The target is a bacterial DUF2958 domain-containing protein: MKLLTAADRRALPALYAQESRGYDAVAYVKFFDPCGAATWYITEFDGDDILFGLCDLGFGEPELGYVNLSELQAVRGPLGLGVERDLYWTPRALRECAVSGVLR

The starting binder is a nanobody, numbered sequentially along its chain: DVQLVESGGGSVQAGGSLRLSCAASGRTEDISEMAWFRQAPGKEREFVVAIFPQVSMKSYADSVKGRFTISVDNAKDTVYLQMNSLKPEDTAVYYCAALPYGQGRSQNMQYWGLGTQVTVSS

The two are predicted to dock like this:
Amino acid sequence: MKLLTAADRRALPALYAQESRGYDAVAYVKFFDPCGAATWYITEFDGDDILFGLCDLGFGEPELGYVNLSELQAVRGPLGLGVERDLYWTPRALRECAVSGVLR
Amino acid sequence: DVQLVESGGGSVQAGGSLRLSCAASGRTEDISEMAWFRQAPGKEREFVVAIFPQVSMKSYADSVKGRFTISVDNAKDTVYLQMNSLKPEDTAVYYCAALPYGQGRSQNMQYWGLGTQVTVSS
């Protein structure tokens, strides 16, 4: 699955553009592993391969961090499914993205 | 099935470092995430760090952030935990754990090692 659309690429600001906002930073795109617990809430993109956002591995300790778009696109689970883009996602602040309500 | 074997535990003075290893064997292709947990005497087991190996994405508990670093050697199916600036409160049995695909967000990891003791003296 193509993870970023042309619209996503236009909407995502450059790395560090939302640094001063902390958890008020906007997550424009959500990715998830349909075969596991991992979820990525993407706030920034360098225009090439480096994404920044809130990374939740399902242990109650989501972290801000970097991930490579090319690596996410290469992920495969045992059913051959890869990382998927949430097609119903609407941009919202990171504090609203916590799957378990960990962030506000 | 998956088997996990920890090594590298021991005794160290406060401020010191240790490196733990967790070797996975068996059906390692079924593993989505690997983690370290720890349990001090009289306390409940607590999360330390997790990794999603396919993208090397990591998540640390606040109490160890900046001091502990997880890494993976995919060729050896081995996860490492580098523990720096150790404190007496890091004293615990450290367990390697693995989450198979399809488990969701759960502290009930399916596969566990037997643990390795880490003791930090002041």

All structures and changes in binding described here are computed predictions, and none has been confirmed by measurement.

## Candidate 1: Glu33Asn

The binder's Glu33, in CDR1, rests against target loop residues Leu57 and Phe59. With Glu33Asn, the binder's predicted hold on the target is about the same, so the starting design remains the incumbent, the best so far. Asparagine keeps the Phe59 contact and hydrogen-bonds to the target's Leu57 backbone, suggesting that a negative charge is dispensable here.

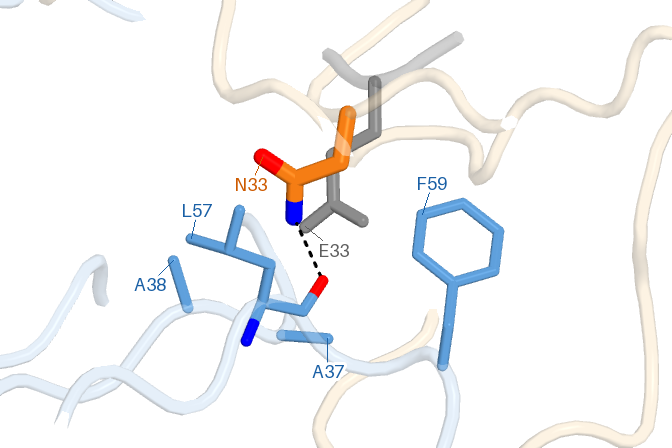
Glu33Asn near target Ala37, Ala38, Leu57 and Phe59, with the old side chain gray, the new one orange and the target's residues blue. Dashes in these pictures mark polar contacts in a single prediction; only those that persist from model to model count as bonds in the text.

## Candidate 2: Val55Ile

The binder's Val55, in CDR2, touches target Val67 and the helix residues Glu71 and Leu72. In the Val55Ile variant, predicted recognition of the target improves, and this becomes the incumbent. Isoleucine's extra carbon may suit this largely nonpolar patch, but only the Glu71 contact persists, so the contacts don't explain the gain.

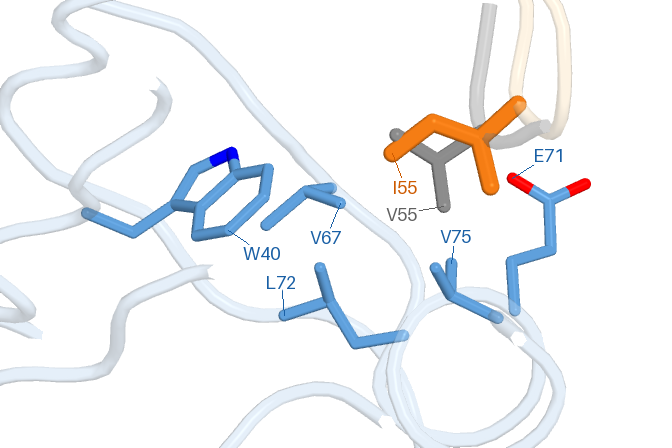
Val55Ile among target Trp40, Val67, Glu71 and Leu72.

## Candidate 3: Ser32His

Ser32, in the binder's CDR1, only grazes target Gly36. When Ser32His is tried, modelled binding drops, and the mutation is discarded. The variant cannot be placed reliably on the target, leaving the cause uncertain. A ring may be too bulky beside this loop.

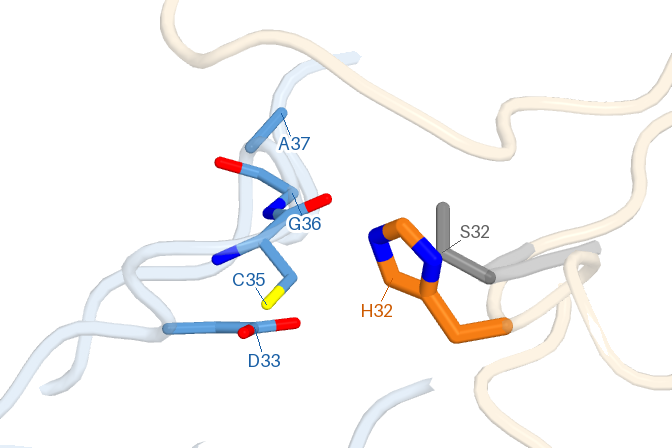
Ser32His beside target Asp33, Cys35, Gly36 and Ala37.

## Candidate 4: Ser106Asn

The binder's Ser106, in CDR3, has no lasting contact with the target. With Ser106Asn in place, the target is predicted to be engaged about as well as by the incumbent, which stays. Asparagine also finds no steady partner. Neighboring Arg105 gains a hydrogen bond to the target's Ala37 backbone, to no evident benefit.

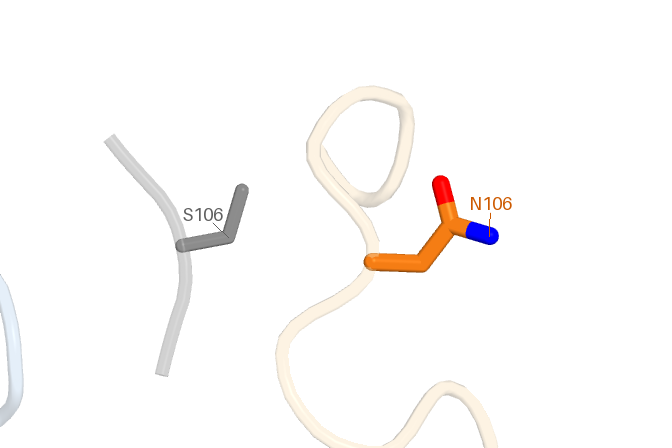
Ser106Asn, with the old binder laid onto the new pose and no target residue close enough to draw.

## Candidate 5: Met57Phe/Gly102Phe

The binder's Met57, in CDR2, lies against target Cys55, Leu57 and Val67, while Gly102, in CDR3, makes a backbone-to-backbone hydrogen bond with target Cys35. Under Met57Phe/Gly102Phe, predicted binding is better, and both mutations join the incumbent.

The pose shifts. Phe57 meets target Cys55, Leu57 and Gly65, and Phe102 keeps the backbone bond while covering target Cys35, Gly36 and Ala37. Small residues like these can let a flat ring lie close and bury nonpolar surface. That plausibly helps, though neither mutation can be credited separately.

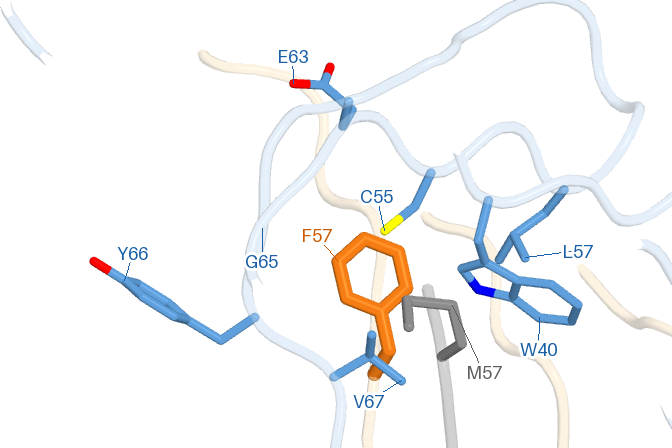
Met57Phe near target Cys55, Leu57, Gly65 and Val67.

## Candidate 6: Ile51Lys/Leu99Phe

The binder's Ile51, in CDR2, brushes target Leu57, and Leu99, in CDR3, sits against target Gly58 and Phe59. With Ile51Lys/Leu99Phe, the predicted hold loosens sharply, and the pair is rejected. No dependable pose emerges. A charge replacing a hydrophobic residue, a ring crowding the target loop, or both could be responsible.

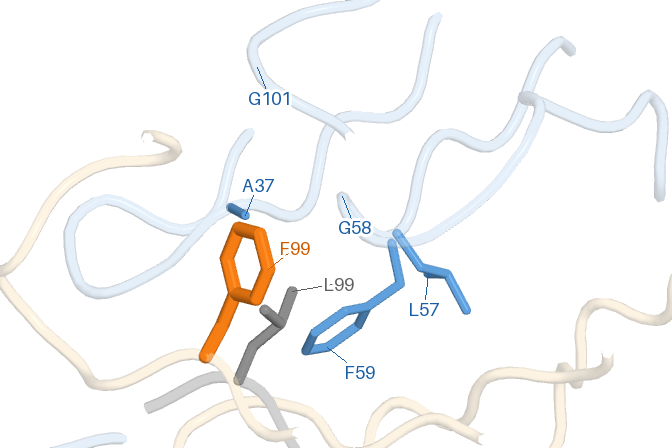
Leu99Phe near target Ala37, Leu57, Gly58 and Phe59.

## Candidate 7: Tyr101Trp

Tyr101, in the binder's CDR3, touches target Cys35 on one loop and Gly77 and Pro78 on another. In the Tyr101Trp variant, computed recognition is poorer than in the incumbent, so tyrosine stays. Tryptophan keeps those contacts and reaches target Asp33, while the binder's Glu33 loses a hydrogen bond to the target's Ala38 backbone. The larger ring may fit less comfortably between the loops.

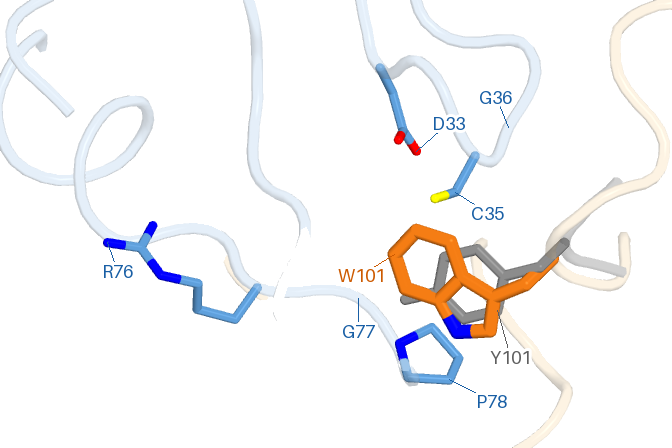
Tyr101Trp among target Asp33, Cys35, Gly77 and Pro78.

## Candidate 8: Leu99Tyr

Leu99 is the binder's CDR3 contact with target Gly58 and Phe59. When Leu99Tyr is tried, modelled binding falls steeply, and leucine is retained. Tyrosine still touches target Phe59 but trades Gly58 for Ala37. The site probably depends on leucine's particular shape, which a long, rigid ring cannot mimic.

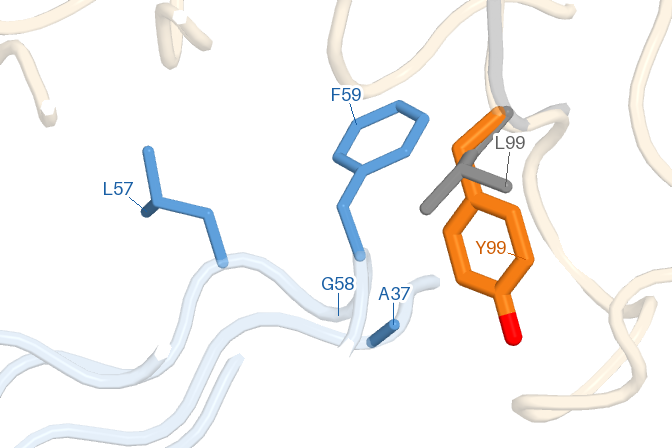
Leu99Tyr beside target Ala37, Gly58 and Phe59.

## Candidate 9: Phe52Asp/Phe102Gly

The binder's Phe52, in CDR2, nestles among target Ala38, Trp40, Leu57 and Val75, and Phe102 covers the target loop from Cys35 to Ala37. With Phe52Asp/Phe102Gly in place, predicted engagement is far worse than the incumbent's, and both rings stay.

Asp52 only skims target Leu57, and Gly102 retains just the backbone bond to target Cys35. Losing nonpolar contact at both sites while bringing a charge to a hydrophobic patch likely explains the fall, though each mutation's share is unknown.

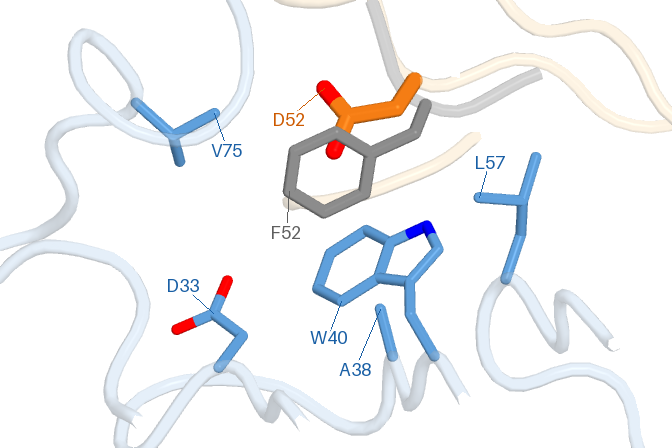
Phe52Asp facing target Ala38, Trp40, Leu57 and Val75.

## Candidate 10: Ile55Thr/Leu99Ile

In the incumbent, Ile55 touches target Trp40, Glu71 and Leu72, and Leu99 touches target Gly58 and Phe59. Under Ile55Thr/Leu99Ile, predicted binding is worse, and neither is kept.

Thr55 exchanges target Trp40 for Val67, Ile99 adds target Ala37, and the binder's framework Phe47 loses touch with target Phe59. Threonine may be too small and polar for its patch, or isoleucine's earlier branch may disturb the fit around Phe59.

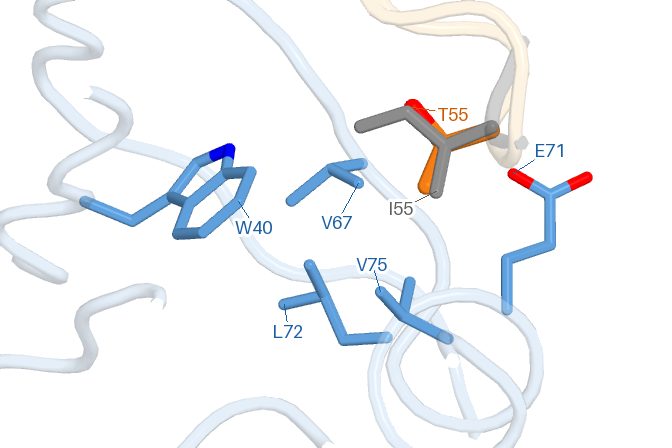
Ile55Thr near target Trp40, Val67, Glu71 and Leu72.

## Candidate 11: Phe57Asp/Ser59Asp

In the binder's CDR2, Phe57 lies on target Cys55, Leu57 and Gly65, while Ser59 lightly contacts target Leu57, Glu61 and Glu63. With Phe57Asp/Ser59Asp, the predicted hold weakens greatly, and the incumbent stands. The pose is uncertain, but the chemistry suggests a reason: a hydrophobic ring is gone, and new negative charges would sit near the target's glutamates.

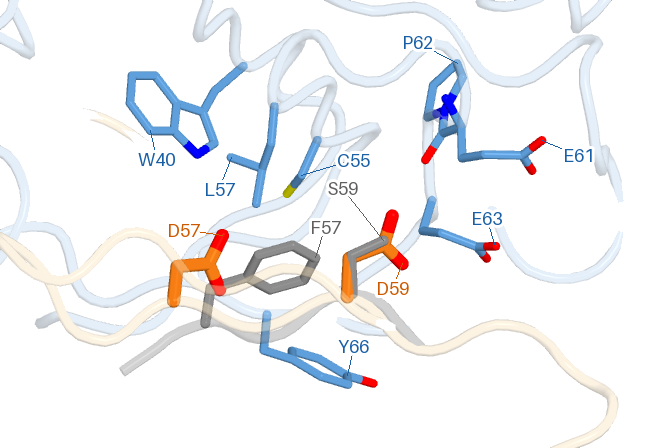
Phe57Asp/Ser59Asp laid onto the earlier design's pose, near target Cys55, Leu57, Glu61 and Glu63.

## Candidate 12: Tyr101Phe

The binder's Tyr101 spans target Cys35, Gly77 and Pro78, and this mutation removes only its hydroxyl. In the Tyr101Phe variant, predicted recognition is poorer, so it is set aside. Phenylalanine touches the same residues, so the contacts don't account for the loss. The hydroxyl may matter, although it shows no hydrogen bond to the target.

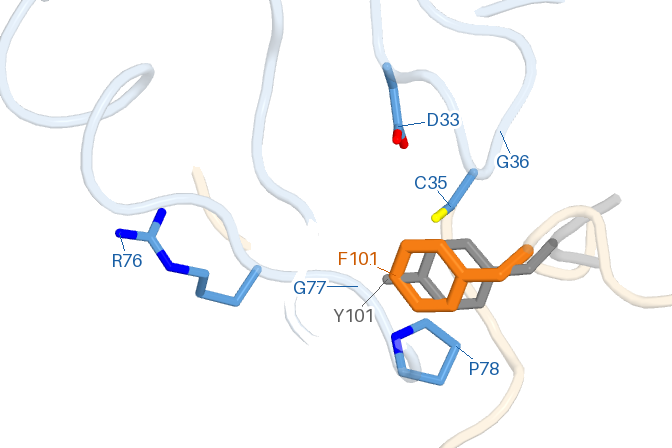
Tyr101Phe among target Cys35, Gly77 and Pro78.

## Candidate 13: Glu33Ser/Ile55Phe

The binder's Glu33 now touches target Phe59, hydrogen-bonds to the Ala38 backbone and sits near the like-charged Asp33. The binder's Ile55 meets target Trp40, Glu71 and Leu72. When Glu33Ser/Ile55Phe is tried, modelled binding drops sharply, and the pair is discarded.

Ser33 bonds to the target's Leu57 backbone instead, and Phe55 adds target Val67. However, the binder's Phe52 loses target Trp40, and its Phe47 loses target Phe59. The new ring may displace its neighbors, though this pair alone cannot establish that.

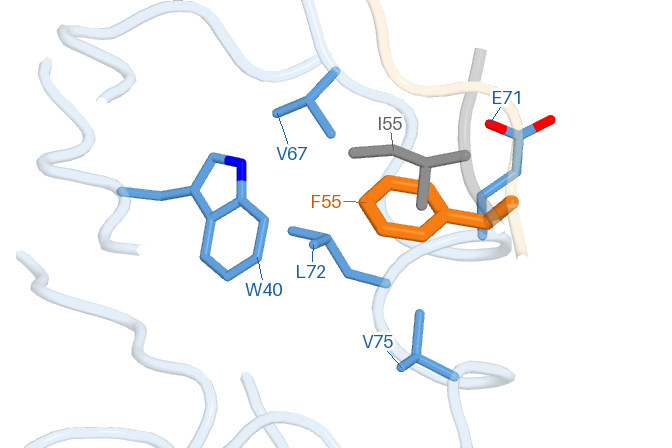
Ile55Phe among target Trp40, Val67, Glu71 and Leu72.

## Candidate 14: Gly104Trp

Gly104, in the binder's CDR3, makes no consistent contact with the target. With Gly104Trp in place, the target is predicted to be engaged better, making this the new incumbent.

Tryptophan lies against target Pro34, Cys35 and Gly36. Proline and glycine offer good surfaces for an aromatic ring, so the gain probably comes from covering more of this loop. The binder's Glu33 also no longer sits close to target Asp33.

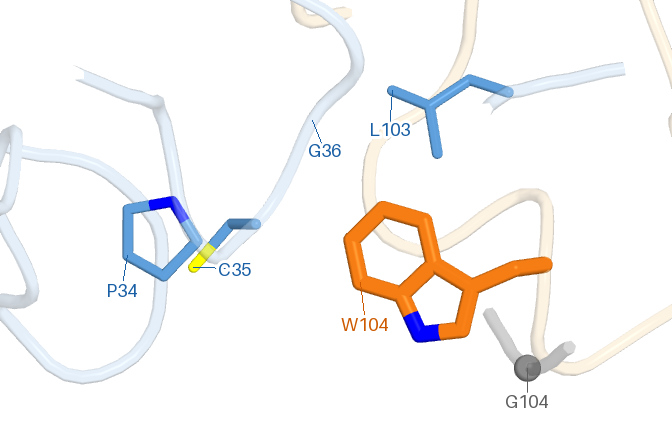
Gly104Trp beside target Pro34, Cys35 and Gly36.

## Candidate 15: Glu33Ser

The incumbent's Glu33 touches target Leu57 and Phe59 and hydrogen-bonds to the Ala38 backbone. Under Glu33Ser, predicted binding is essentially unaffected, and glutamate stays. Like asparagine, serine keeps the Phe59 contact and bonds to the target's Leu57 backbone. This tolerance points to Ile55Phe as the likelier problem in candidate 13, although that design lacked Trp104.

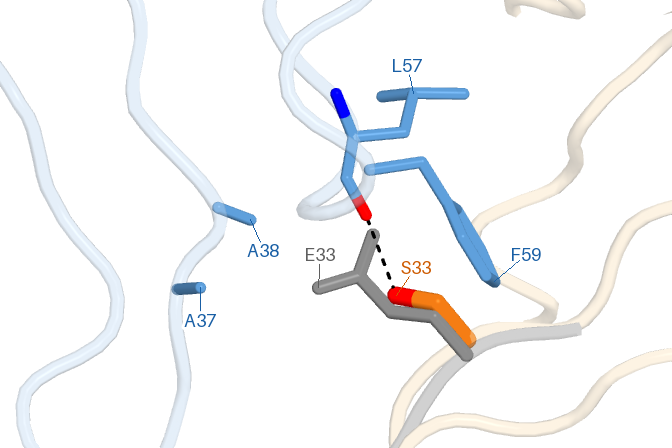
Glu33Ser near target Ala38, Leu57 and Phe59.

## Candidate 16: Leu99Lys/Arg105Phe

In the binder's CDR3, Leu99 rests on target Gly58 and Phe59, while Arg105 has no stable partner on the target. With Leu99Lys/Arg105Phe, the predicted hold is far looser, and the incumbent is unchanged.

Lys99 keeps leucine's contacts and hydrogen-bonds to the target's Gly58 backbone. Phe105 finds no steady contact, and the binder's Trp104 loses target Cys35. Lysine may be a poor substitute in a snug nonpolar site, but the change at 105 could also contribute.

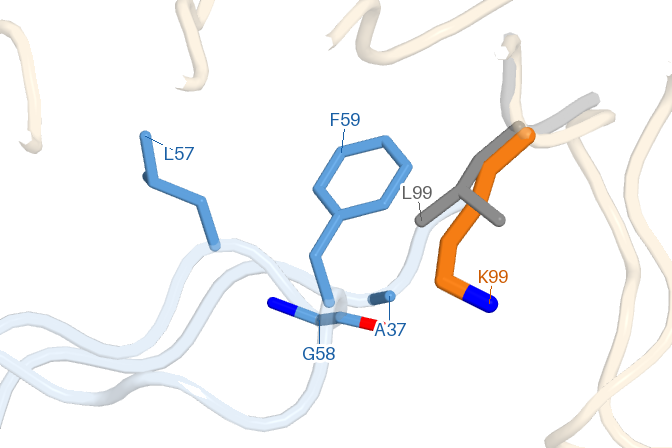
Leu99Lys beside target Leu57, Gly58 and Phe59.

## Candidate 17: Tyr101Leu

The binder's Tyr101 still bridges target Cys35, Gly77 and Pro78. In the Tyr101Leu variant, predicted recognition is far poorer, and the mutation is rejected. Leucine loses target Gly77, and the binder's Trp104 loses target Cys35 and Gly36. Since tryptophan and phenylalanine each caused a milder decline, an aromatic ring seems important here, with tyrosine the best fit tried.

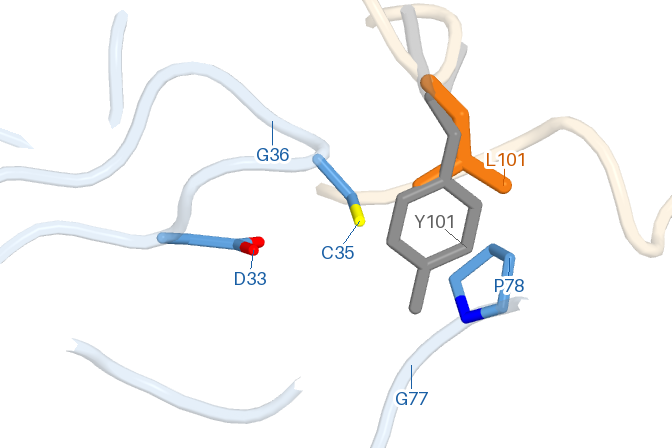
Tyr101Leu among target Cys35, Gly36, Gly77 and Pro78.

## What this target wants

The best design overall is candidate 14, carrying Val55Ile/Met57Phe/Gly102Phe/Gly104Trp. It is predicted to bind far better than the starting nanobody, with a confidently modelled interface.

Its sequence is: DVQLVESGGGSVQAGGSLRLSCAASGRTEDISEMAWFRQAPGKEREFVVAIFPQISFKSYADSVKGRFTISVDNAKDTVYLQMNSLKPEDTAVYYCAALPYFQWRSQNMQYWGLGTQVTVSS

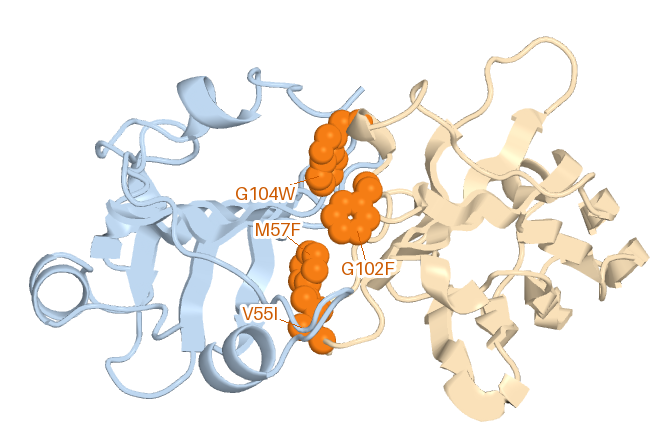
The final complex, with the target pale blue, the binder pale orange and side chains that differ from the start as orange spheres.

The predictions favor aromatic CDR3 side chains around the target's Cys35 loop: Tyr101 bridging to Gly77 and Pro78, Phe102 with its backbone bond to Cys35, and Trp104 over Pro34 to Gly36. In CDR2, they favor hydrophobic residues, with Phe52 and Phe57 against target Leu57 and a medium-sized Ile55 by target Trp40 and Leu72. The evidence for the phenylalanines comes only from paired mutations.

Target Phe59 is surrounded by the binder's Ala35, Phe37, Phe47, Ala50 and Leu99, and every design replacing that leucine fares worse in the predictions. At the polar edge, the binder's Ser59, Tyr60 backbone and Lys65 pair with target Glu63. Binder position 33 accepts glutamate, asparagine or serine, and 106 accepts serine or asparagine.

The predictions argue against histidine at binder position 32, rings at 99 and the tested replacements for Tyr101. Less directly, they disfavor a bulky ring at 55 and acidic residues facing the target's hydrophobic patch or its glutamates. Throughout, they appear to reward a well-matched shape more than simply touching additional residues.